Designing an antibody Fv against a phage integrase domain

An arginine on one of the target's helices sits where the antibody's two chains meet, paired with a heavy-chain glutamate and cradled by a light-chain loop. The target is a phage integrase central domain-containing protein from Hyphomicrobiales. All structures and binding effects described here are computed, not observed.

Target sequence: MQAYRKVTREGGDPLATPREARRIVPTFRVAAEIVHAEHEISWKNPKHAKQWITTLTQYAYPVIGDYRVNAIATSDVLRVLSPIWLTKPENAIRVRQRISTVMDWAKAAGYRSEHNPVEGVTRGLPKQTDTDQHHAAVPLQ

Starting design: VH: EVQLVQSGAEVKKPGSSVKVSCKASGYRFTDYEIHWVRQAPGQGLEWIGEIVPYDDDTKYNQKFKDRATLTVDKSTSTAYMELSSLRSEDTAVYYCARMFITRGIIHNPVWGQGTLVTVSS VL: DIQMTQSPSSVSASVGDRVTITCKASQSISNYLAWYQQKPGKSPKLLIYKASTLQSGVPSRFSDSGSGTDFTLTISSLQPEDFATYFCQQFYSDALTFGGGTKVEIK

Predicted starting complex, target first:
């Protein structure tokens, strides 16, 4: 399940460094840590910075934390979100947004060629009703 | 909290070997590289090599390739650096460091406290 | 291995001075260079890598410039806590290498 995969470019990129030619595809956990460190510089509120990673640790890592970012599918994101979508809608919205941020980074950094697996994930989740929308968070920024 | 805690100081005779340990905690050990760097008294930093704990992939500074051995024990989250055929010029502080180096960026570095190895007759 | 030549080996300076440290690579390393600060008895601390990416908590008075083979670390207004030894390091090749260091001392 937590299979490590070494990613190499056949023939090499003429502009790539020798070290970059041996690129290792990060797990979701490592990717999230990298993105968190990059965003932490811009955050002025340390409580917000801590909550960002703590929320992913609590809800995302148990399901996808050890998956390589190139191997995460929309069905994996559904498994993260389904348990909390209606019961903890504020957390579910935050978790979805943060997974999306990490996966956008993974694609931009060249570790993933497929589209962001968060795209369209809500089509596989129950709609939140007016009663559930009372508990659903407007996304907090 | 991410920590690298190294073994204590050692005094060795020329011709012997030393094995320095580096115990990692607070993160998933197999996710990051472990680098070994030494510093002789009053001197600069010298890279010994690196190991990827996930698959034991190693790279060595050419200077050390015949005498240094980097290993890991995943079950205890511990990295080891062994240096054989010790000479007096091997007297140094030996550091382990966690890093993830990719895309021209050094991500999330953490350094151990250092281990003094003294080689004397 | 890529050799890193650092100069000067030491500099005596006063609080408030601008300090410039240079580092030269034996071959092009693009901009894959990092700068470390080390105080006596402490582990090295990463300051900057890849042209102006400051580590968290590093003061903005630290800056770097250069690419290819010639690189510079600048401390724009030296503070008492900046008296330390500074190292450059290339991370372009598989064999990482450091410069010889520059000791910044109080005048």
């Amino acid at each position: 399940m937590q299979a490590y995969r070494k990613v190499t470019r056949e023939g090499g990129d003429p502009l790539a460094t020798p070290r970059e030619a041996r690129r290792i595809v990060p797990t979701f956990r490592v990717a999230a840590e990298i993105v968190h460190a990059e965003h932490e510089i811009s955050w002025k509120n340390p409580k917000h910075a801590k909550q960002w990673i703590t929320t992913l640790t609590q809800y995302a890592y148990p399901v996808i934390g050890d998956y390589r970012v190139n191997a995460i599918a929309t069905s994996d994101v559904l498994r993260v979100l389904s348990p909390i979508w209606l019961t903890k809608p504020e957390n579910a919205i935050r978790v979805r947004q943060r997974i999306s941020t990490v996966m956008d980074w993974a694609k931009a950094a060249g570790y993933r060629s497929e589209h962001n697996p968060v795209e369209g994930v809500t089509r596989g989740l129950p709609k939140q009703t007016d009663t559930d929308q009372h508990h659903a968070a407007v996304p907090l920024q | 909290e991410v920590q690298l805690v190294q073994s204590g100081a050692e005094v060795k005779k020329p011709g012997s070997s030393v094995k320095v340990s580096c115990k990692a905690s607070g993160y998933r050990f197999t996710d990051y590289e472990i680098h070994w760097v030494r510093q002789a008294p009053g001197q600069g930093l010298e890279w010994i090599g690196e190991i990827v704990p996930y698959d034991d992939d190693t790279k060595y500074n050419q200077k050390f390739k015949d005498r240094a051995t980097l290993t890991v024990d995943k079950s205890t989250s511990t990295a080891y650096m062994e240096l054989s055929s010790l000479r007096s010029e091997d007297t140094a502080v030996y550091y382990c460091a966690r890093m993830f180096i990719t895309r021209g960026i050094i991500h999330n570095p953490v350094w151990g406290q250092g281990t003094l190895v003294t080689v004397s007759s | 291995d890529i050799q890193m030549t650092q100069s000067p080996s030491s500099v005596s300076a006063s609080v408030g001075d601008r300090v410039t440290i240079t580092c030269k690579a034996s071959q092009s390393i693009s901009n894959y260079l990092a700068w470390y600060q080390q105080k006596p008895g402490k582990s090295p601390k990463l300051l900057i890598y890849k042209a102006s990416t400051l580590q968290s908590g590093v003061p903005s008075r630290f800056s770097d410039s250069g690419s290819g083979t010639d690189f510079t670390l600048t401390i724009s207004s030296l503070q008492p806590e900046d008296f330390a030894t500074y190292f450059c390091q290339q991370f372009y090749s598989d064999a990482l290498t450091f410069g010889g260091g520059t000791k910044v001392e109080i005048k």

That arginine is R19. Binder residues carry the prefix VH or VL, and unprefixed residues belong to the target. Numbering is sequential along each chain and follows no antibody scheme. Each round edits the best design so far, called the reference.

Round 1. VH Y32F + VH Y54F removes the hydroxyl from both tyrosines. VH Y32, in CDR-H1, rests on V30 and hydrogen-bonds to E33, while VH Y54, in CDR-H2, only grazes R68. Once these edits are made, the predicted interaction is undermined. The variant has no reliable modelled pose. Losing the bond to E33 is a plausible cause, but the edits are not tested separately.

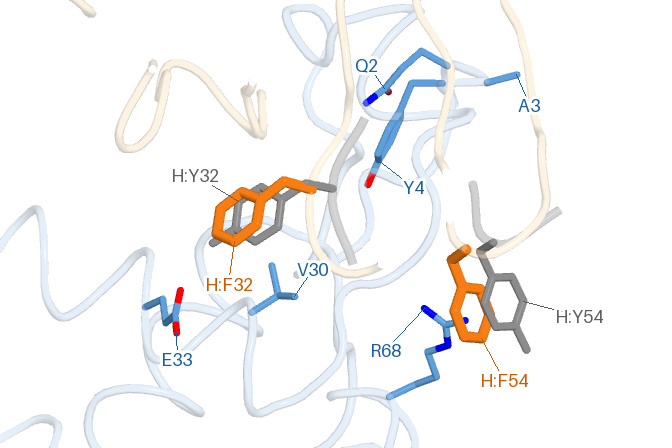
VH Y32F + VH Y54F near V30, E33 and R68, with old side chains in gray, new ones in orange and target residues in blue. Here and below, any dashes link polar atoms that lie close in one sampled model; only those that persist from model to model count as bonds in the text.

Round 2. VH D31E lengthens an acidic CDR-H1 side chain that lies against V30. Per the model, this edit probably impairs recognition of the target. No dependable pose emerges, but the charge is unchanged, which suggests that side-chain length matters here.

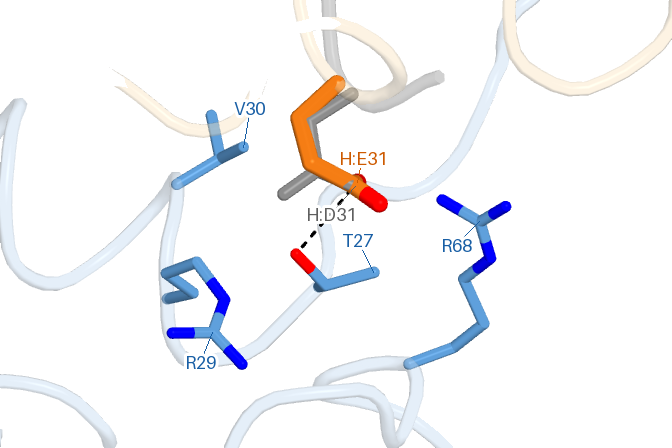
VH D31E beside T27, R29 and V30.

Round 3. VH I101W puts a large indole in CDR-H3, where isoleucine just brushes R19. Bearing this substitution, the binder is predicted to bind less strongly. The new contacts are uncertain, though tryptophan may be too bulky for the space beside the arginine.

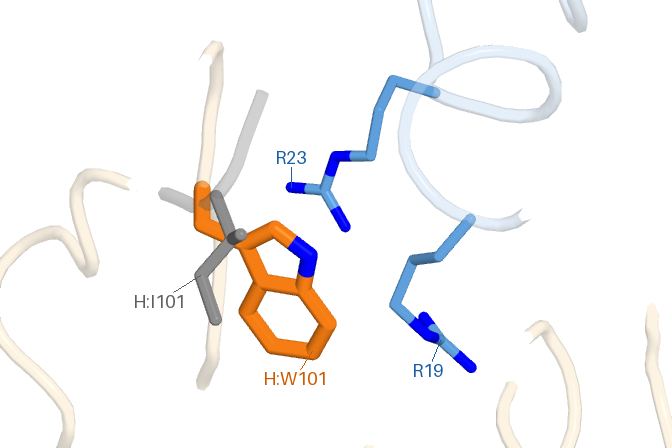
VH I101W with R19 and R23.

Round 4. VH D55N neutralizes a CDR-H2 aspartate that has no lasting contact with the target. The binder with this edit is expected to bind more avidly than the reference. Asparagine makes no stable contact either, so the contacts do not explain the gain. The edit is carried forward.

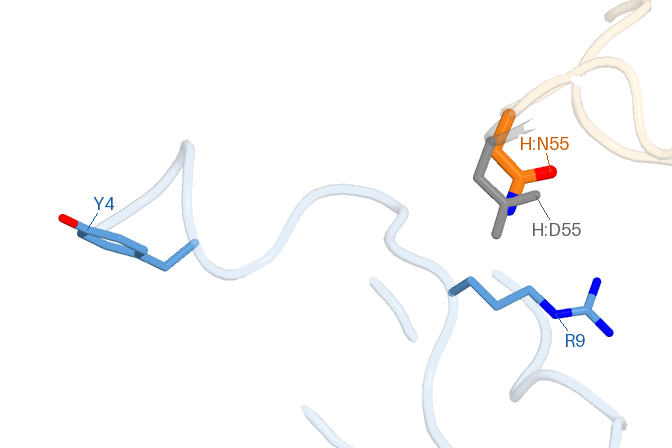
VH D55N with the target's Y4 and R9.

Round 5. Consider VH D57E + VH F100R. In the current reference, VH D57 in CDR-H2 has no consistent partner, while VH F100 in CDR-H3 sits against P26 and V30. Relative to the reference, predicted affinity is sharply lowered. The variant cannot be placed with confidence. A charged side chain probably suits that nonpolar patch poorly, although VH D57E may contribute.

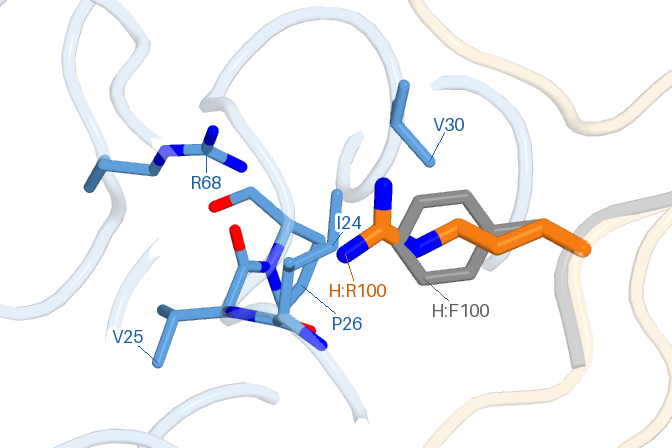
VH F100R overlaid on the reference pose, near I24, V25, P26 and V30.

Round 6. VL L96Y replaces a CDR-L3 leucine that leans on R19. Once the edit is made, the predicted interaction stays about as strong as in the reference. Tyrosine still touches R19 and adds a hydrogen bond to R23, but the pose shifts, parting VL Y32 from E20 and VL Y92 from P18. Gains and losses may cancel, and the edit is not kept.

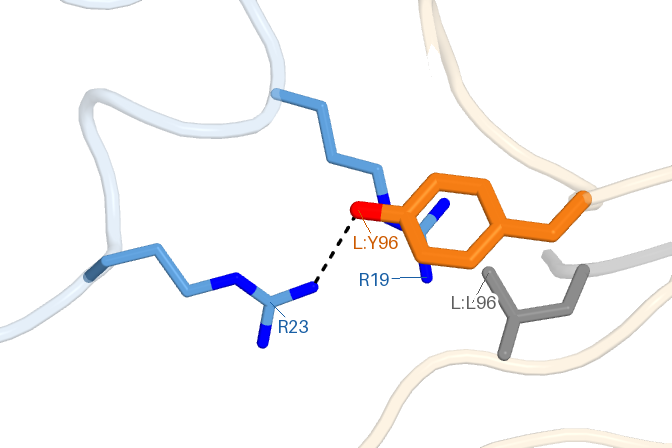
VL L96Y beside R19 and R23.

Round 7. VH F100R + VL Y92L replaces a ring on each chain. VH F100 covers P26 and V30, while VL Y92 in CDR-L3 lies along T17 and P18 and bonds to R19 backbone to backbone. Per the model, the pair probably impairs recognition severely. There is no trustworthy pose to inspect. Both variants containing VH F100R fare badly, which casts suspicion on it without isolating it.

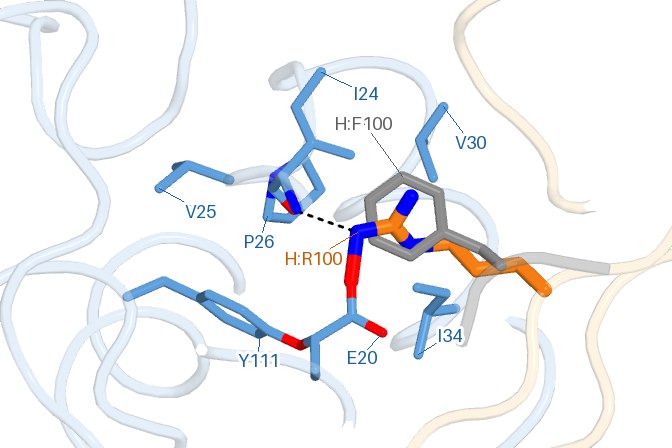
VH F100R among I24, P26, V30 and I34.

Round 8. VH D31F puts an aromatic ring in place of the aspartate, which touches V30 and sits near the similarly charged E33. Bearing this substitution, the binder is predicted to bind far less strongly. Its pose is unresolved. Any relief of charge repulsion seems outweighed by added bulk or lost polarity.

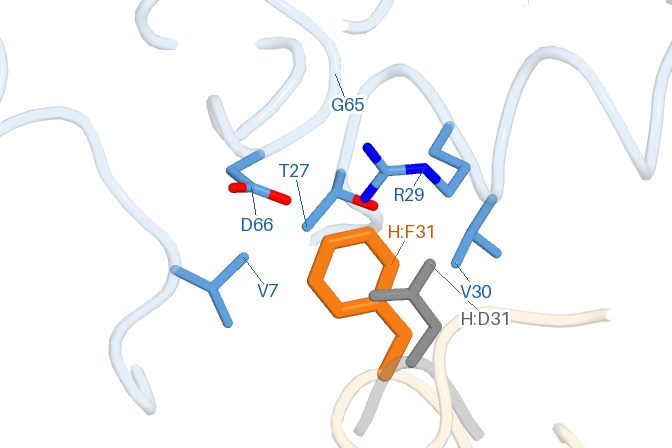
VH D31F overlaid on the reference pose, near T27, R29, V30 and D66.

Round 9. VH D31Y replaces the same aspartate beside V30 with a ring carrying a hydroxyl. The binder with this edit is expected to bind far less avidly than the reference. Again no pose is reliable. Glutamate, phenylalanine and tyrosine are all larger than aspartate, so limited room is the simplest inference.

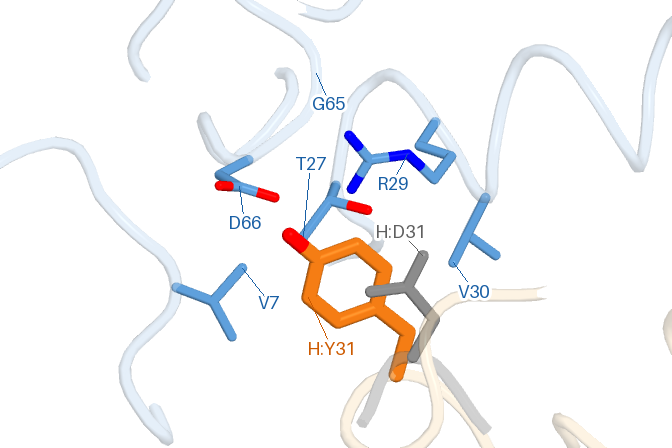
VH D31Y overlaid on the reference pose, near T27, R29, V30 and D66.

Round 10. Consider VH I101V, which trims a carbon from a side chain now resting on R19. Relative to the reference, predicted affinity is raised. Valine keeps that contact, and its backbone hydrogen-bonds to R19. The pose shifts, bringing VH V52 onto I24 and VH D57 into a salt bridge with R23, while VH R28 leaves R29. The benefit may come from this resettling more than from valine's own packing. The edit joins the reference.

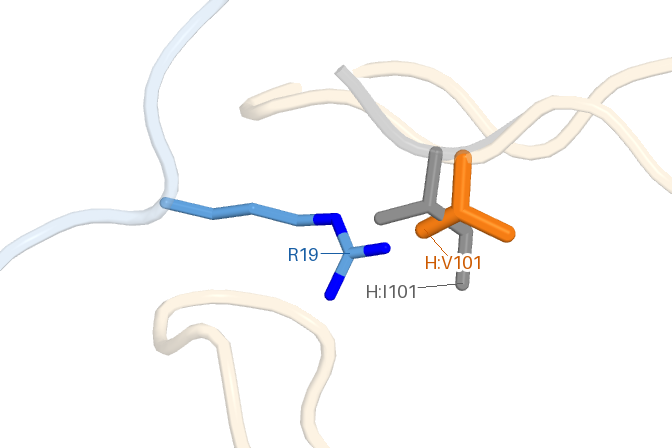
VH I101V against R19.

Round 11. VH Y32I exchanges the tyrosine that touches V30 and bonds to E33 for a branched hydrocarbon. Once the edit is made, the modelled interaction is weakened. Isoleucine still reaches V30 but cannot bond to E33, and elsewhere VH E33 loses its salt bridge with R19. Together with round 1, this suggests that the tyrosine hydroxyl matters.

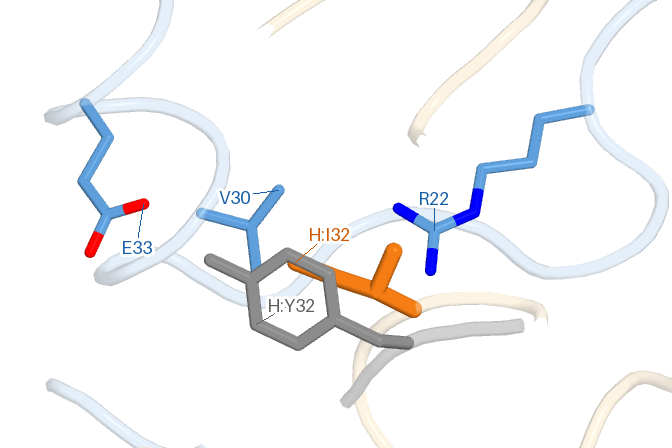
VH Y32I with the target's V30 and E33.

Round 12. VH R28I + VH V101I removes a CDR-H1 arginine that salt-bridges to D66 and restores isoleucine where valine contacts R19. Per the model, the pair probably enhances recognition. VH I28 lies against R29, and VH D31 gains a salt bridge with R29 and a hydrogen bond to T27. VH I101 still touches R19 but lacks the backbone bond. Removing a positive charge near R29 plausibly helps, especially as valine was preferred in round 10, though VH R28I is never tested alone. Both edits are carried forward.

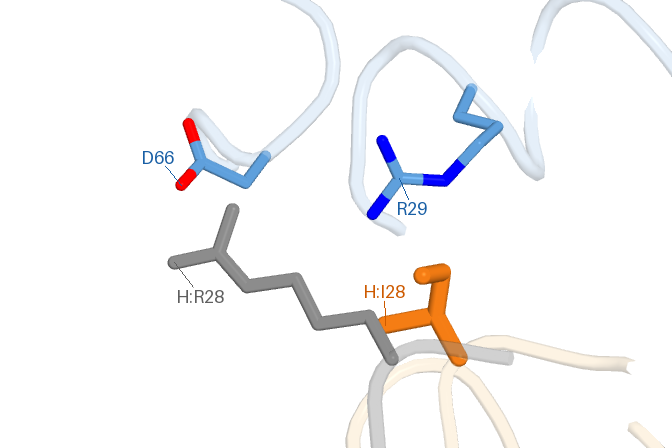
VH R28I near R29 and D66.

Round 13. VH K59Y + VH R103D changes a CDR-H2 lysine pressed against the likewise positive R23 and a CDR-H3 arginine that skims R19 and A21. Bearing these substitutions, the binder is predicted to bind much less strongly. In a shifted pose, VH Y59 meets R22, VH D103 lands near E20, and VH D31 loses its bond to T27. Repulsion between the new aspartate and E20 is a reasonable suspect, but either edit could be responsible.

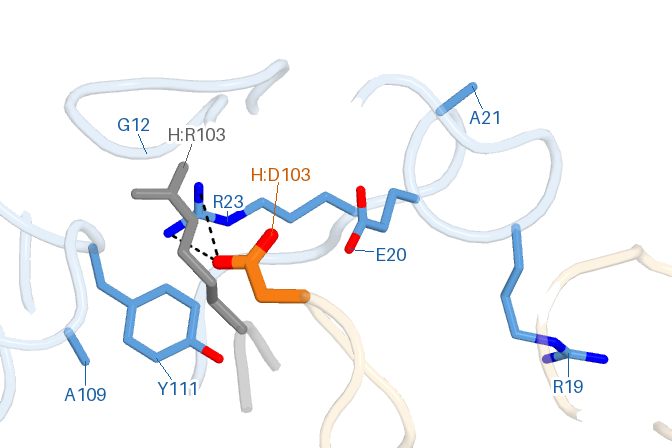
VH R103D near R19, E20 and A21.

Round 14. VH T102A + VL D94Y alters both CDR3 loops. VH T102 hydrogen-bonds to Y111, and VL D94 holds R19 through packing, a salt bridge and a backbone hydrogen bond. The binder with these edits is expected to bind more avidly than the reference. VH A102 nestles against Y111, while VL Y94 lies against R19 and R22 and hydrogen-bonds to both. As the pose shifts, VH E50 trades R23 for R22 and VH E33 regains R19. Tyrosine's reach across the arginines may repay its lost charge, though the credit cannot be divided between the edits. Both are kept.

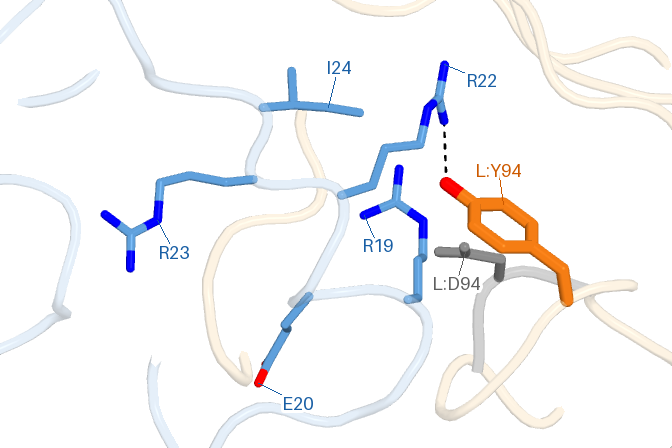
VL D94Y with R19, R22 and R23.

The best design overall is the one from round 14. It differs from the start by VH R28I + VH D55N + VH T102A + VL D94Y, since VH position 101 has returned to isoleucine. Its interface is modelled with confidence, and its predicted binding is far better than that of the start.

Final design: VH: EVQLVQSGAEVKKPGSSVKVSCKASGYIFTDYEIHWVRQAPGQGLEWIGEIVPYNDDTKYNQKFKDRATLTVDKSTSTAYMELSSLRSEDTAVYYCARMFIARGIIHNPVWGQGTLVTVSS VL: DIQMTQSPSSVSASVGDRVTITCKASQSISNYLAWYQQKPGKSPKLLIYKASTLQSGVPSRFSDSGSGTDFTLTISSLQPEDFATYFCQQFYSYALTFGGGTKVEIK

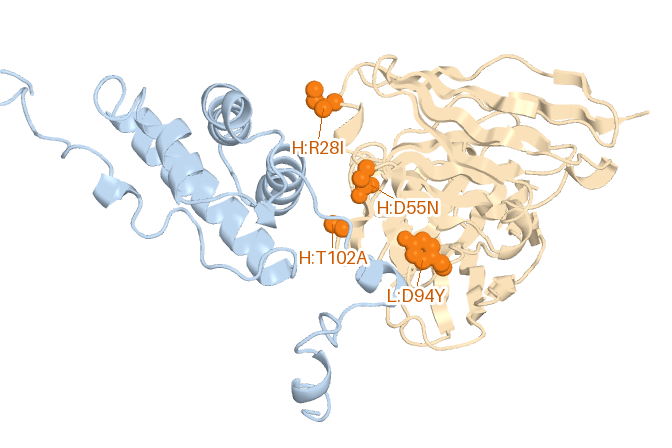
The whole final complex, with the target in pale blue, the binder in pale orange and side chains that differ from the start as orange spheres.

So what does this target want from a binder? Around R19 and R22, the predictions favor a mix of acids and aromatic rings. VH E33, VH E50 and VH D57 supply salt bridges, VL Y94 spans both arginines, and VL Y32 and VL Y92 line the neighboring stretch from T17 to E20. VH position 101 suits a modest branched side chain, valine or isoleucine. VH R103 pairs with D13 and E20 in the final model, and a small alanine at VH position 102 is enough to contact Y111.

On the nonpolar patch formed by I24, V25, P26 and V30, the predictions favor keeping the ring of VH F100. Nearby, they favor tyrosine at VH position 32 to reach the target's E33, a short aspartate at VH position 31 for T27 and R29, and an uncharged side chain at VH position 28. Asparagine is preferred to aspartate at VH position 55, for no visible reason.

The predictions argue against larger residues at VH position 31, tryptophan at VH position 101 and loss of the VH Y32 hydroxyl. Less certainly, because the evidence comes from paired edits, they also disfavor arginine at VH position 100 and an acid at VH position 103.